Nanobody mutations against an NTF2 family protein

A tryptophan that follows a proline and a histidine is the landmark of this site on the target, a nuclear transport factor 2 (NTF2) family protein from Actinomycetes. The site also includes a helix bearing a methionine, a second tryptophan and a loop with two aspartates. All structures here are models, and their binding is judged by calculation, not measured.

Target sequence: MTAVATEADARVQESVRRFVAYCETGATEGLFAPDVFADITLPHWRIHVQGAEALISAKNGMHPPGGRTRVEKVLAGPTGYTLKVEERWEDGGQQWYCREAFLVDLDDEGRVTELSVYCTGDWDEALVARHGEAVSLLRP

Starting nanobody (VHH): QVQLQESGGGLVQAGGSLRLSCAASGSISDVIKMTWYRQAPGKQREWVATMMIDGHLTYASSVEGRFTLSRDNAKNTVYLQMNSLKPEDTAVYYCNLKLIGGTYWGQGTQVTVSS

The two are predicted to dock like this:
């Protein structure tokens, strides 16, 4: 396998690429199965979203595209992956920040069918600054 | 499906107060987040305040301590109480509701603060 990844690895790699592209640009081609289900955990709340249209609408509303998504880690498995990211975006002149973990199941076409999201909540600029002044991260 | 109507804007002297309302044509109990934005002539739209689904409230530093968000689910209405108004608060104020399955904007209400 020195020159070609397994078929499962390629499916994961493509889905990760599409997911990151979606977060950054809003492009959705090939990313979600039409009947995708998402279980989203926020710091003090939990919601479910059923269907690709609803999920895209909810995600775009929470984190508008046009920002940057830095991949912190990908853990590939036989049926999907875990993706850890930082997101930074602009909304109304305010810079926003969050970290998220996505637990993703794929169908045979490489489309997301199940999605579990764990989100830190959205940090405004003042919180980011206070944190940076108060906390020295050992690994940035 | 959901329509929003802002009201409560107007002309007020510096130091005064206004209460903006954003009335929805349907239930607001399950909003993901609600945000007030404002836009002054020749400026980009500016974030003012957000109510998250869990009830967490965040405010732009320029309005914190002066502006307060609240809601009345029975009236399907979200409010922005604006106290100690300054001329720099002059803008059109827009209500934005993000629900599962949709994002909705109001038409805006003018707030003018004279010195």
């Amino acid at each position: 396998m020195t020159a070609v990844a397994t078929e499962a690895d390629a499916r994961v790699q493509e889905s990760v690429r599409r997911f990151v592209a979606y977060c950054e640009t809003g492009a959705t081609e090939g990313l979600f199965a039409p009947d995708v289900f998402a279980d989203i955990t926020l710091p003090h709340w939990r919601i479910h979203v059923q269907g690709a249209e609803a999920l895209i609408s909810a995600k775009n509303g929470m984190h508008p595209p046009g920002g940057r998504t830095r991949v912190e880690k990908v853990l590939a498995g036989p049926t999907g992956y875990t993706l850890k990211v930082e997101e930074r975006w602009e909304d109304g002149g305010q810079q926003w920040y969050c970290r998220e973990a996505f637990l993703v199941d794929l169908d045979d076409e490489g489309r997301v069918t199940e999605l579990s999201v764990y989100c830190t909540g959205d940090w405004d600029e003042a919180l980011v600054a206070r944190h940076g002044e108060a906390v020295s991260l050992l690994r940035p | 499906q959901v329509q929003l109507q802002e009201s409560g804007g107007g002309l007020v002297q510096a130091g005064g107060s206004l209460r903006l309302s954003c009335a929805a044509s349907g239930s607001i109990s399950d909003v993901i987040k609600m945000t007030w934005y404002r836009q002054a002539p020749g400026k980009q739209r500016e974030w003012v305040a957000t109510m998250m689904i869990d009830g967490h409230l965040t405010y732009a530093s320029s309005v914190e301590g002066r502006f307060t968000l609240s809601r009345d689910n029975a009236k399907n209405t979200v409010y922005l109480q604006m106290n100690s108004l300054k001329p720099e608060d002059t803008a059109v104020y827009y209500c934005n509701l993000k629900l599962i399955g949709g994002t909705y904007w109001g038409q805006g209400t003018q707030v003018t603060v004279s010195s």

Numbering is sequential along each chain, not an antibody scheme. At the start, the binder's I32, K33 and K98 meet the target helix at A58, G61 and M62, while its I53 and D54 rest on the landmark, W45. Binder framework residues Y37 and W47 hydrogen bond to target D91 and G92. Each step mutates the incumbent, the best binder so far, and is compared with it.

Step 1. G101R leaves predicted affinity about the same. Glycine and arginine at this CDR3 position both only graze target S57, so the long side chain finds no real partner. The starting design remains the incumbent.

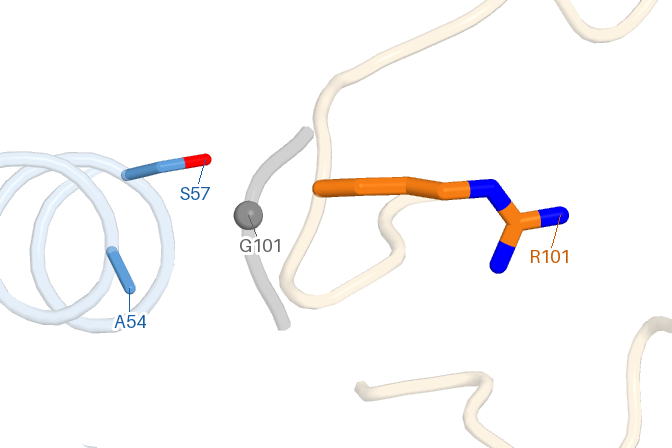
G101R near target A54 and S57, with the old side chain gray, the new one orange and target residues blue. Each close-up shows one of several predicted models, with close polar atoms joined by dashes; the text follows the consensus of the predictions, so the two can differ.

Step 2. I32S/D54S/G102L is strongly disfavored by the calculation and is dropped. No reliable pose emerges. In the incumbent, I32 packs on target A58 and M62, D54 touches H44 and W45, and the G102 backbone hydrogen bonds to S57. Small, polar serine may cover the helix poorly, but any of the three mutations could be responsible.

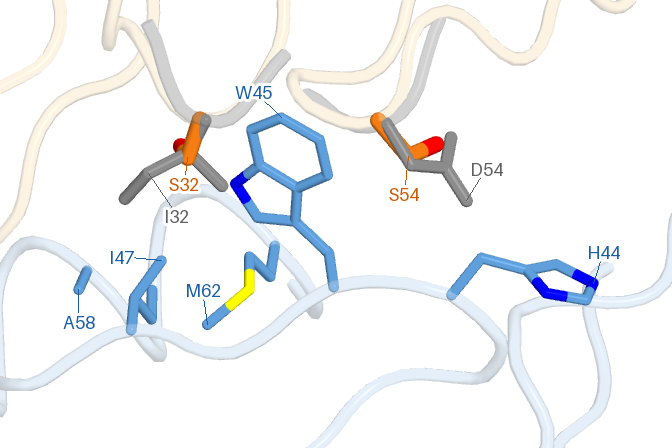
D54S and I32S laid onto the incumbent's pose, near target H44, W45, A58 and M62.

Step 3. M52F is predicted to bind much more tightly and becomes the incumbent. The CDR2 methionine hardly reaches target D122, whereas phenylalanine packs against both D122 and W96. A broad, rigid ring probably fills space beside the tryptophan that the flexible chain leaves open.

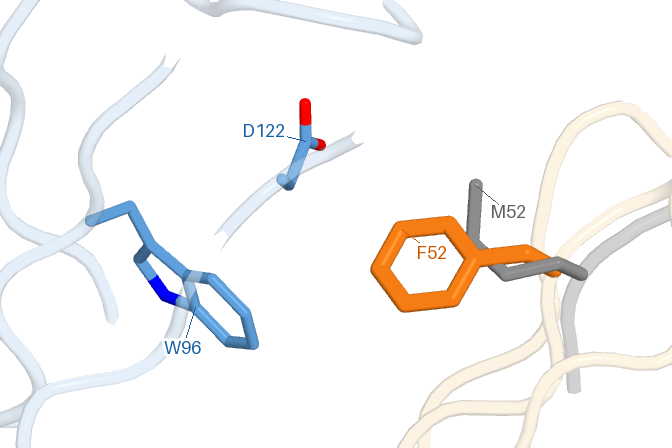
M52F beside target W96 and D122.

Step 4. D54Y makes little difference to predicted affinity and is not kept. Aspartate touches target W45, while tyrosine spreads over L42, P43 and W45 and hydrogen bonds to the D122 backbone. The richer contacts do not explain the unchanged result.

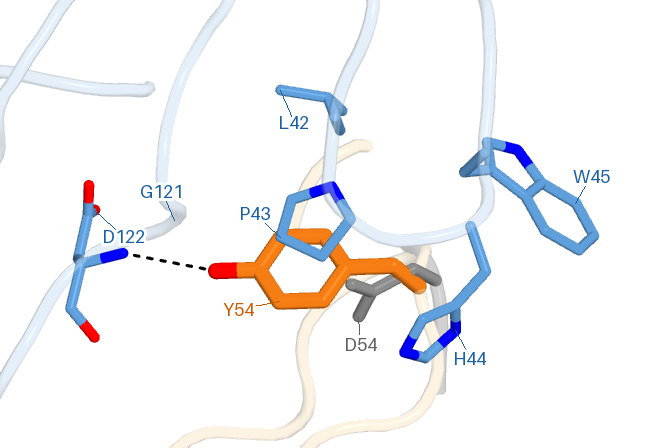
D54Y among target L42, P43, W45 and D122.

Step 5. With I32K/D54E/L99F, predicted affinity decreases sharply, and the incumbent stays. The variant cannot be placed with confidence. Lysine brings a charge to the position that covers nonpolar target A58 and M62, a plausible cost, but it is inseparable from the changes at D54, next to target W45, and at the peripheral L99.

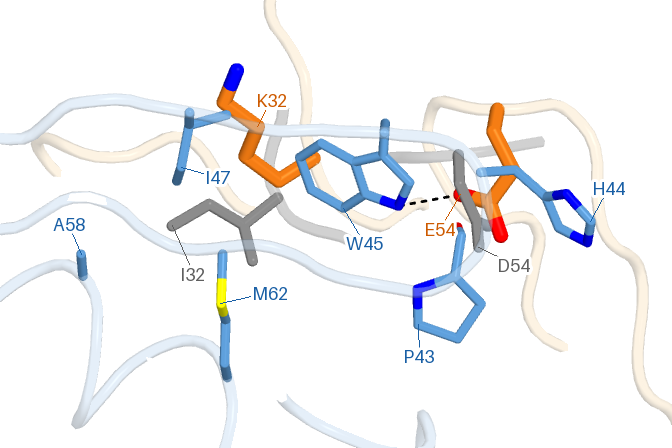
D54E and I32K near target W45, A58 and M62.

Step 6. I32V/D54E/G101L is a far poorer predicted binder and is discarded. Again there is no trustworthy pose. Valine stays hydrophobic but may be too short to span target A58 and M62. The variant also shares D54E with step 5 and puts leucine where a glycine skims target S57, so the cause is unresolved.

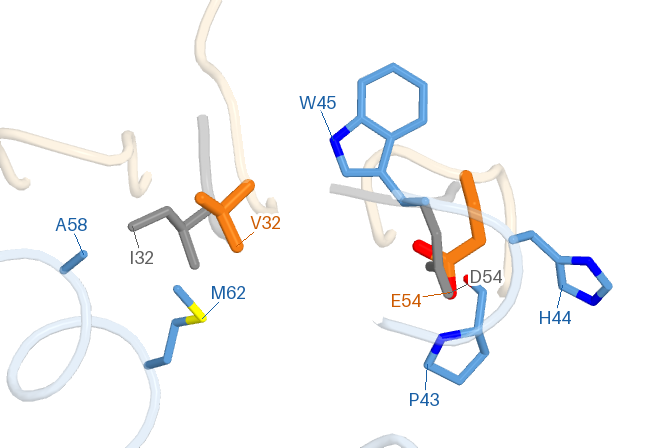
D54E and I32V near target H44, W45, A58 and M62.

Step 7. Under I53V/T58S/K98V the modelled interaction gets stronger, and all three mutations are carried forward. V53 still packs on target W45, S58 keeps the hydrogen bond to D124 but leaves W96, and V98 still meets G61. A backbone hydrogen bond from binder I100 to target S57 disappears. Removing a lysine charge beside the helix may help, though the contacts show no clear source for the gain.

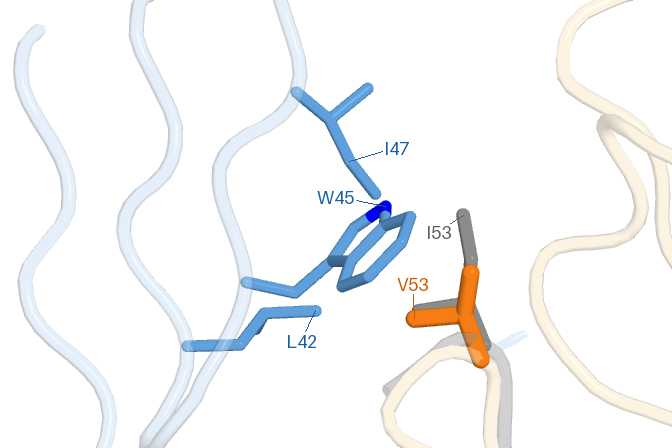
I53V with target L42, W45 and I47.

Step 8. F52R/I100K is predicted to bind more weakly and is not retained. Arginine only brushes target W96 and D122, on which phenylalanine packs, and lysine keeps target I47 but loses V49. Binder T103 gains hydrogen bonds to target S57, while binder I32 and K33 lose some helix packing. Both positions appear to suit nonpolar side chains better than long cations, even with an aspartate nearby.

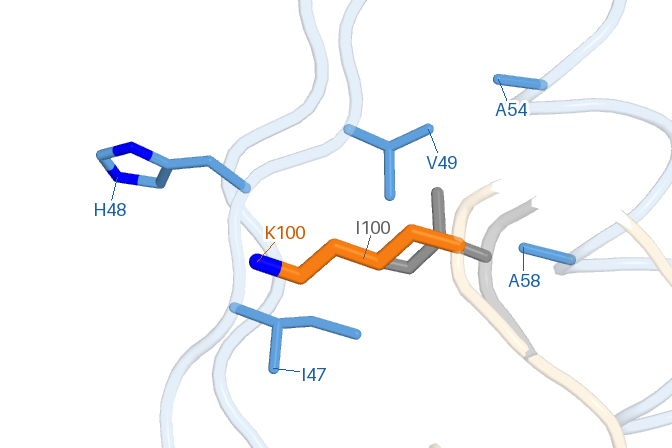
I100K beside target I47 and V49.

Step 9. I32D/F52Y/L99P greatly decreases predicted affinity, leaving the incumbent in place. The pose shifts. Residue 32 leaves target I47, A58 and M62 for P43, and P99 moves onto L42, W45 and I47. Y52 trades target W96 for hydrogen bonds to D122 and D124, and binder K33 loses its hold on the helix. The new contacts apparently cannot replace the original arrangement.

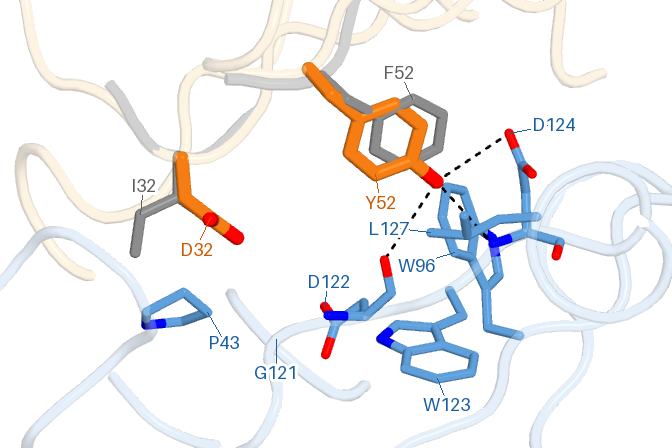
F52Y and I32D, with the old binder laid onto the new pose, near target P43, W96, D122 and D124.

Step 10. The calculation disfavors F52L/V53I/D54E, so it is set aside. Leucine keeps target D122 but loses W96, and residue 53 stays on W45. Glutamate exchanges target H44 for L42, P43 and W45, while binder K33 stops packing on target M62. Losing the ring against W96 is a likely cost, consistent with step 3.

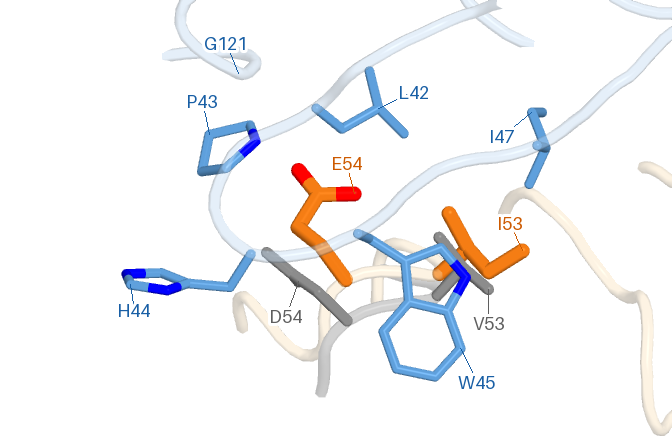
D54E and V53I with target L42, P43, H44 and W45.

Step 11. K33P/V98M is predicted to bind far more weakly and is dropped. No dependable pose is found. In the incumbent, K33 hydrogen bonds to the backbone of target G61 and M62, and V98 packs on G61. Proline has no hydrogen bond donor and restricts the backbone, although the longer methionine could also crowd the helix.

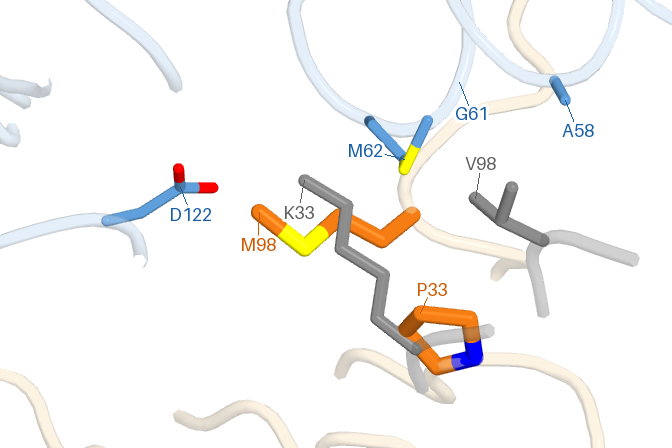
V98M and K33P laid onto the incumbent's pose, near target G61 and M62.

Step 12. With S58E/G101P the modelled interaction gets much weaker, and the incumbent stands. Glutamate reaches target W96 but replaces serine's hydrogen bond to D124 with a like charge close by. Proline packs on target A54, and binder K33 loses its packing on target M62. Repulsion is a plausible cause, though a stiffer CDR3 may contribute.

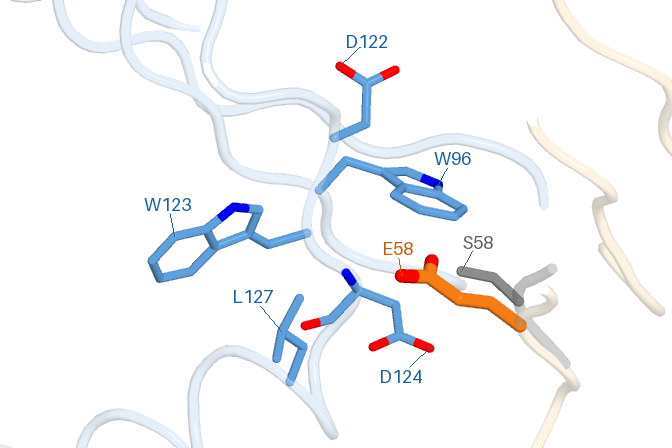
S58E near target W96, D122 and D124.

Step 13. I32L/D54Y increases predicted affinity and becomes the incumbent. Leucine keeps target A58 and M62 while giving up I47. Tyrosine replaces a contact with target H44 by packing on L42, P43, W45 and G121 and hydrogen bonding to the D122 backbone. Binder F52 and V98 now also reach target M62, suggesting a closer fit around it. D54Y alone is neutral in step 4, but on an earlier incumbent, so neither mutation can take sole credit.

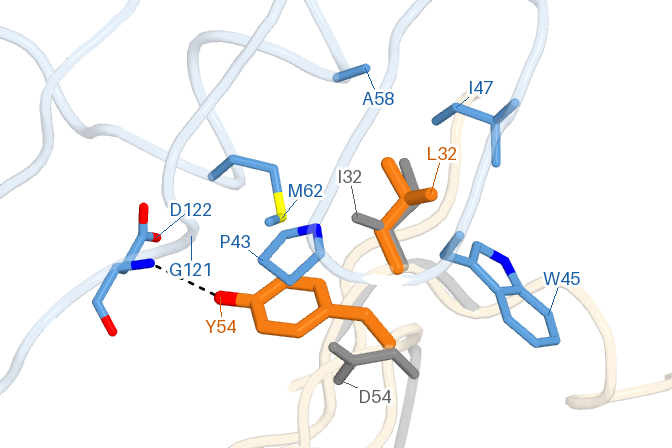
D54Y and I32L with target P43, W45, A58, M62, G121 and D122.

Step 14. L32F/S58D/G102I makes a much poorer predicted binder and is not adopted. Phenylalanine keeps target M62 but swaps A58 for L42 and I47. Aspartate sets a negative charge beside target D124, as in step 12, and residue 102 loses its backbone hydrogen bond to target S57. Binder F52 also comes off target M62 and W96, so several costs probably add up.

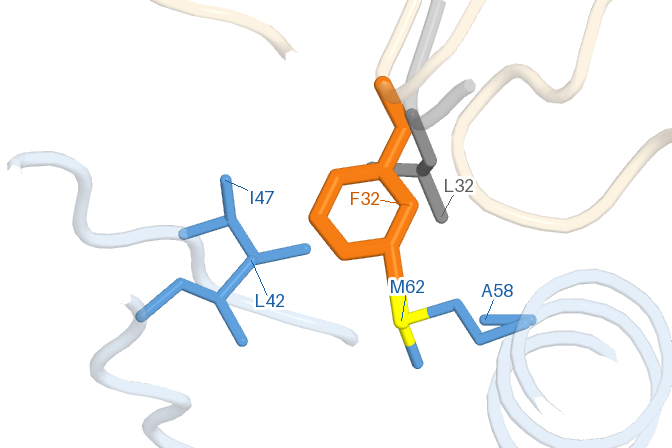
L32F among target L42, I47, A58 and M62.

Step 15. Predicted affinity decreases steeply with F52Y/Y54L, and the incumbent is unchanged. Y52 keeps target M62, gains W45 and hydrogen bonds to D122, but loses W96. L54 touches only target H44 and W45, without tyrosine's wider packing or its bond to the D122 backbone. As in step 9, a hydroxyl at 52 may draw the ring away from W96, though neither step tests it alone.

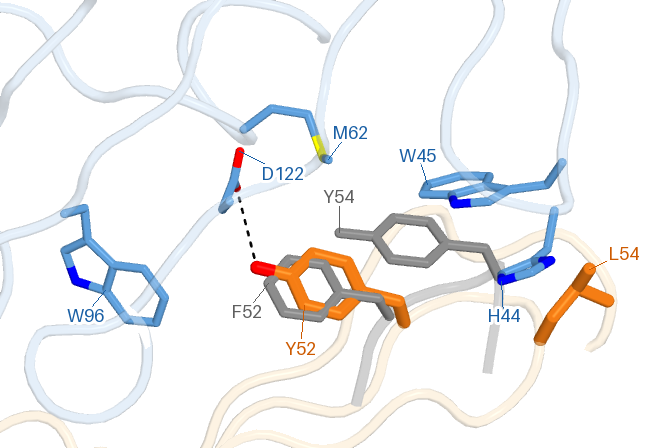
Y54L and F52Y, with the old binder laid onto the new pose, near target H44, W45, M62, W96 and D122.

Step 16. S58G is roughly neutral in the calculation and is not kept. Glycine gives up serine's packing on target W96 and D124 and its hydrogen bond to D124. These contacts therefore seem dispensable, which suggests that acids here do harm through their charge more than through the lost bond.

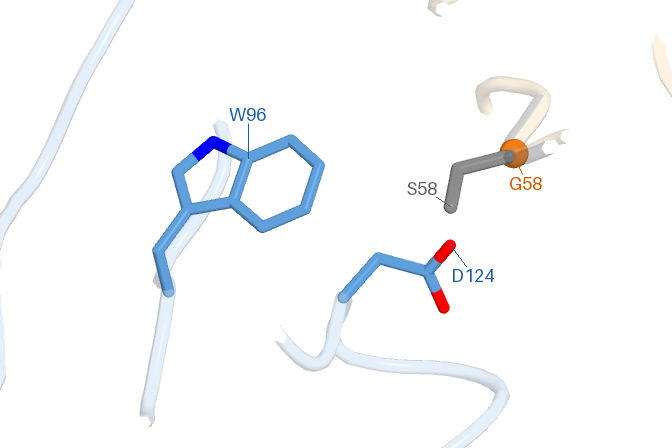
S58G near target W96 and D124.

The best design overall comes from step 13 and carries I32L/M52F/I53V/D54Y/T58S/K98V. It is predicted to bind far more tightly than the start, with a confidently modelled interface.

Final nanobody: QVQLQESGGGLVQAGGSLRLSCAASGSISDVLKMTWYRQAPGKQREWVATMFVYGHLSYASSVEGRFTLSRDNAKNTVYLQMNSLKPEDTAVYYCNLVLIGGTYWGQGTQVTVSS

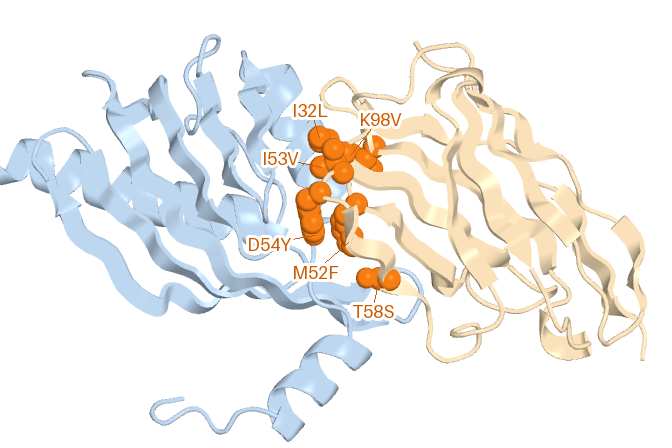
The final complex, with the target pale blue, the binder pale orange and side chains that differ from the start as orange spheres.

The predictions favor nonpolar packing around target M62, W96 and W45. The clearest preference is for phenylalanine at binder position 52, against target W96 and D122. The favored design also sets L32 and V98 on the target helix, with binder K33 hydrogen bonding to its backbone. Binder V53 and Y54 cover target W45, and I100 meets target V49. The binder's G102 backbone bonds to target S57, and its framework Y37 and W47, never mutated, hold target D91 and G92. Binder position 58 accepts serine or glycine, and 101 tolerates arginine.

The predictions argue against acids at binder position 58, near target D124, and against replacing F52. They also caution against polar, charged, shorter or aromatic side chains at binder 32, proline at 33, lysine at 100 and bulk at 102. All these warnings come from combined mutations and are less certain than the benefit of M52F.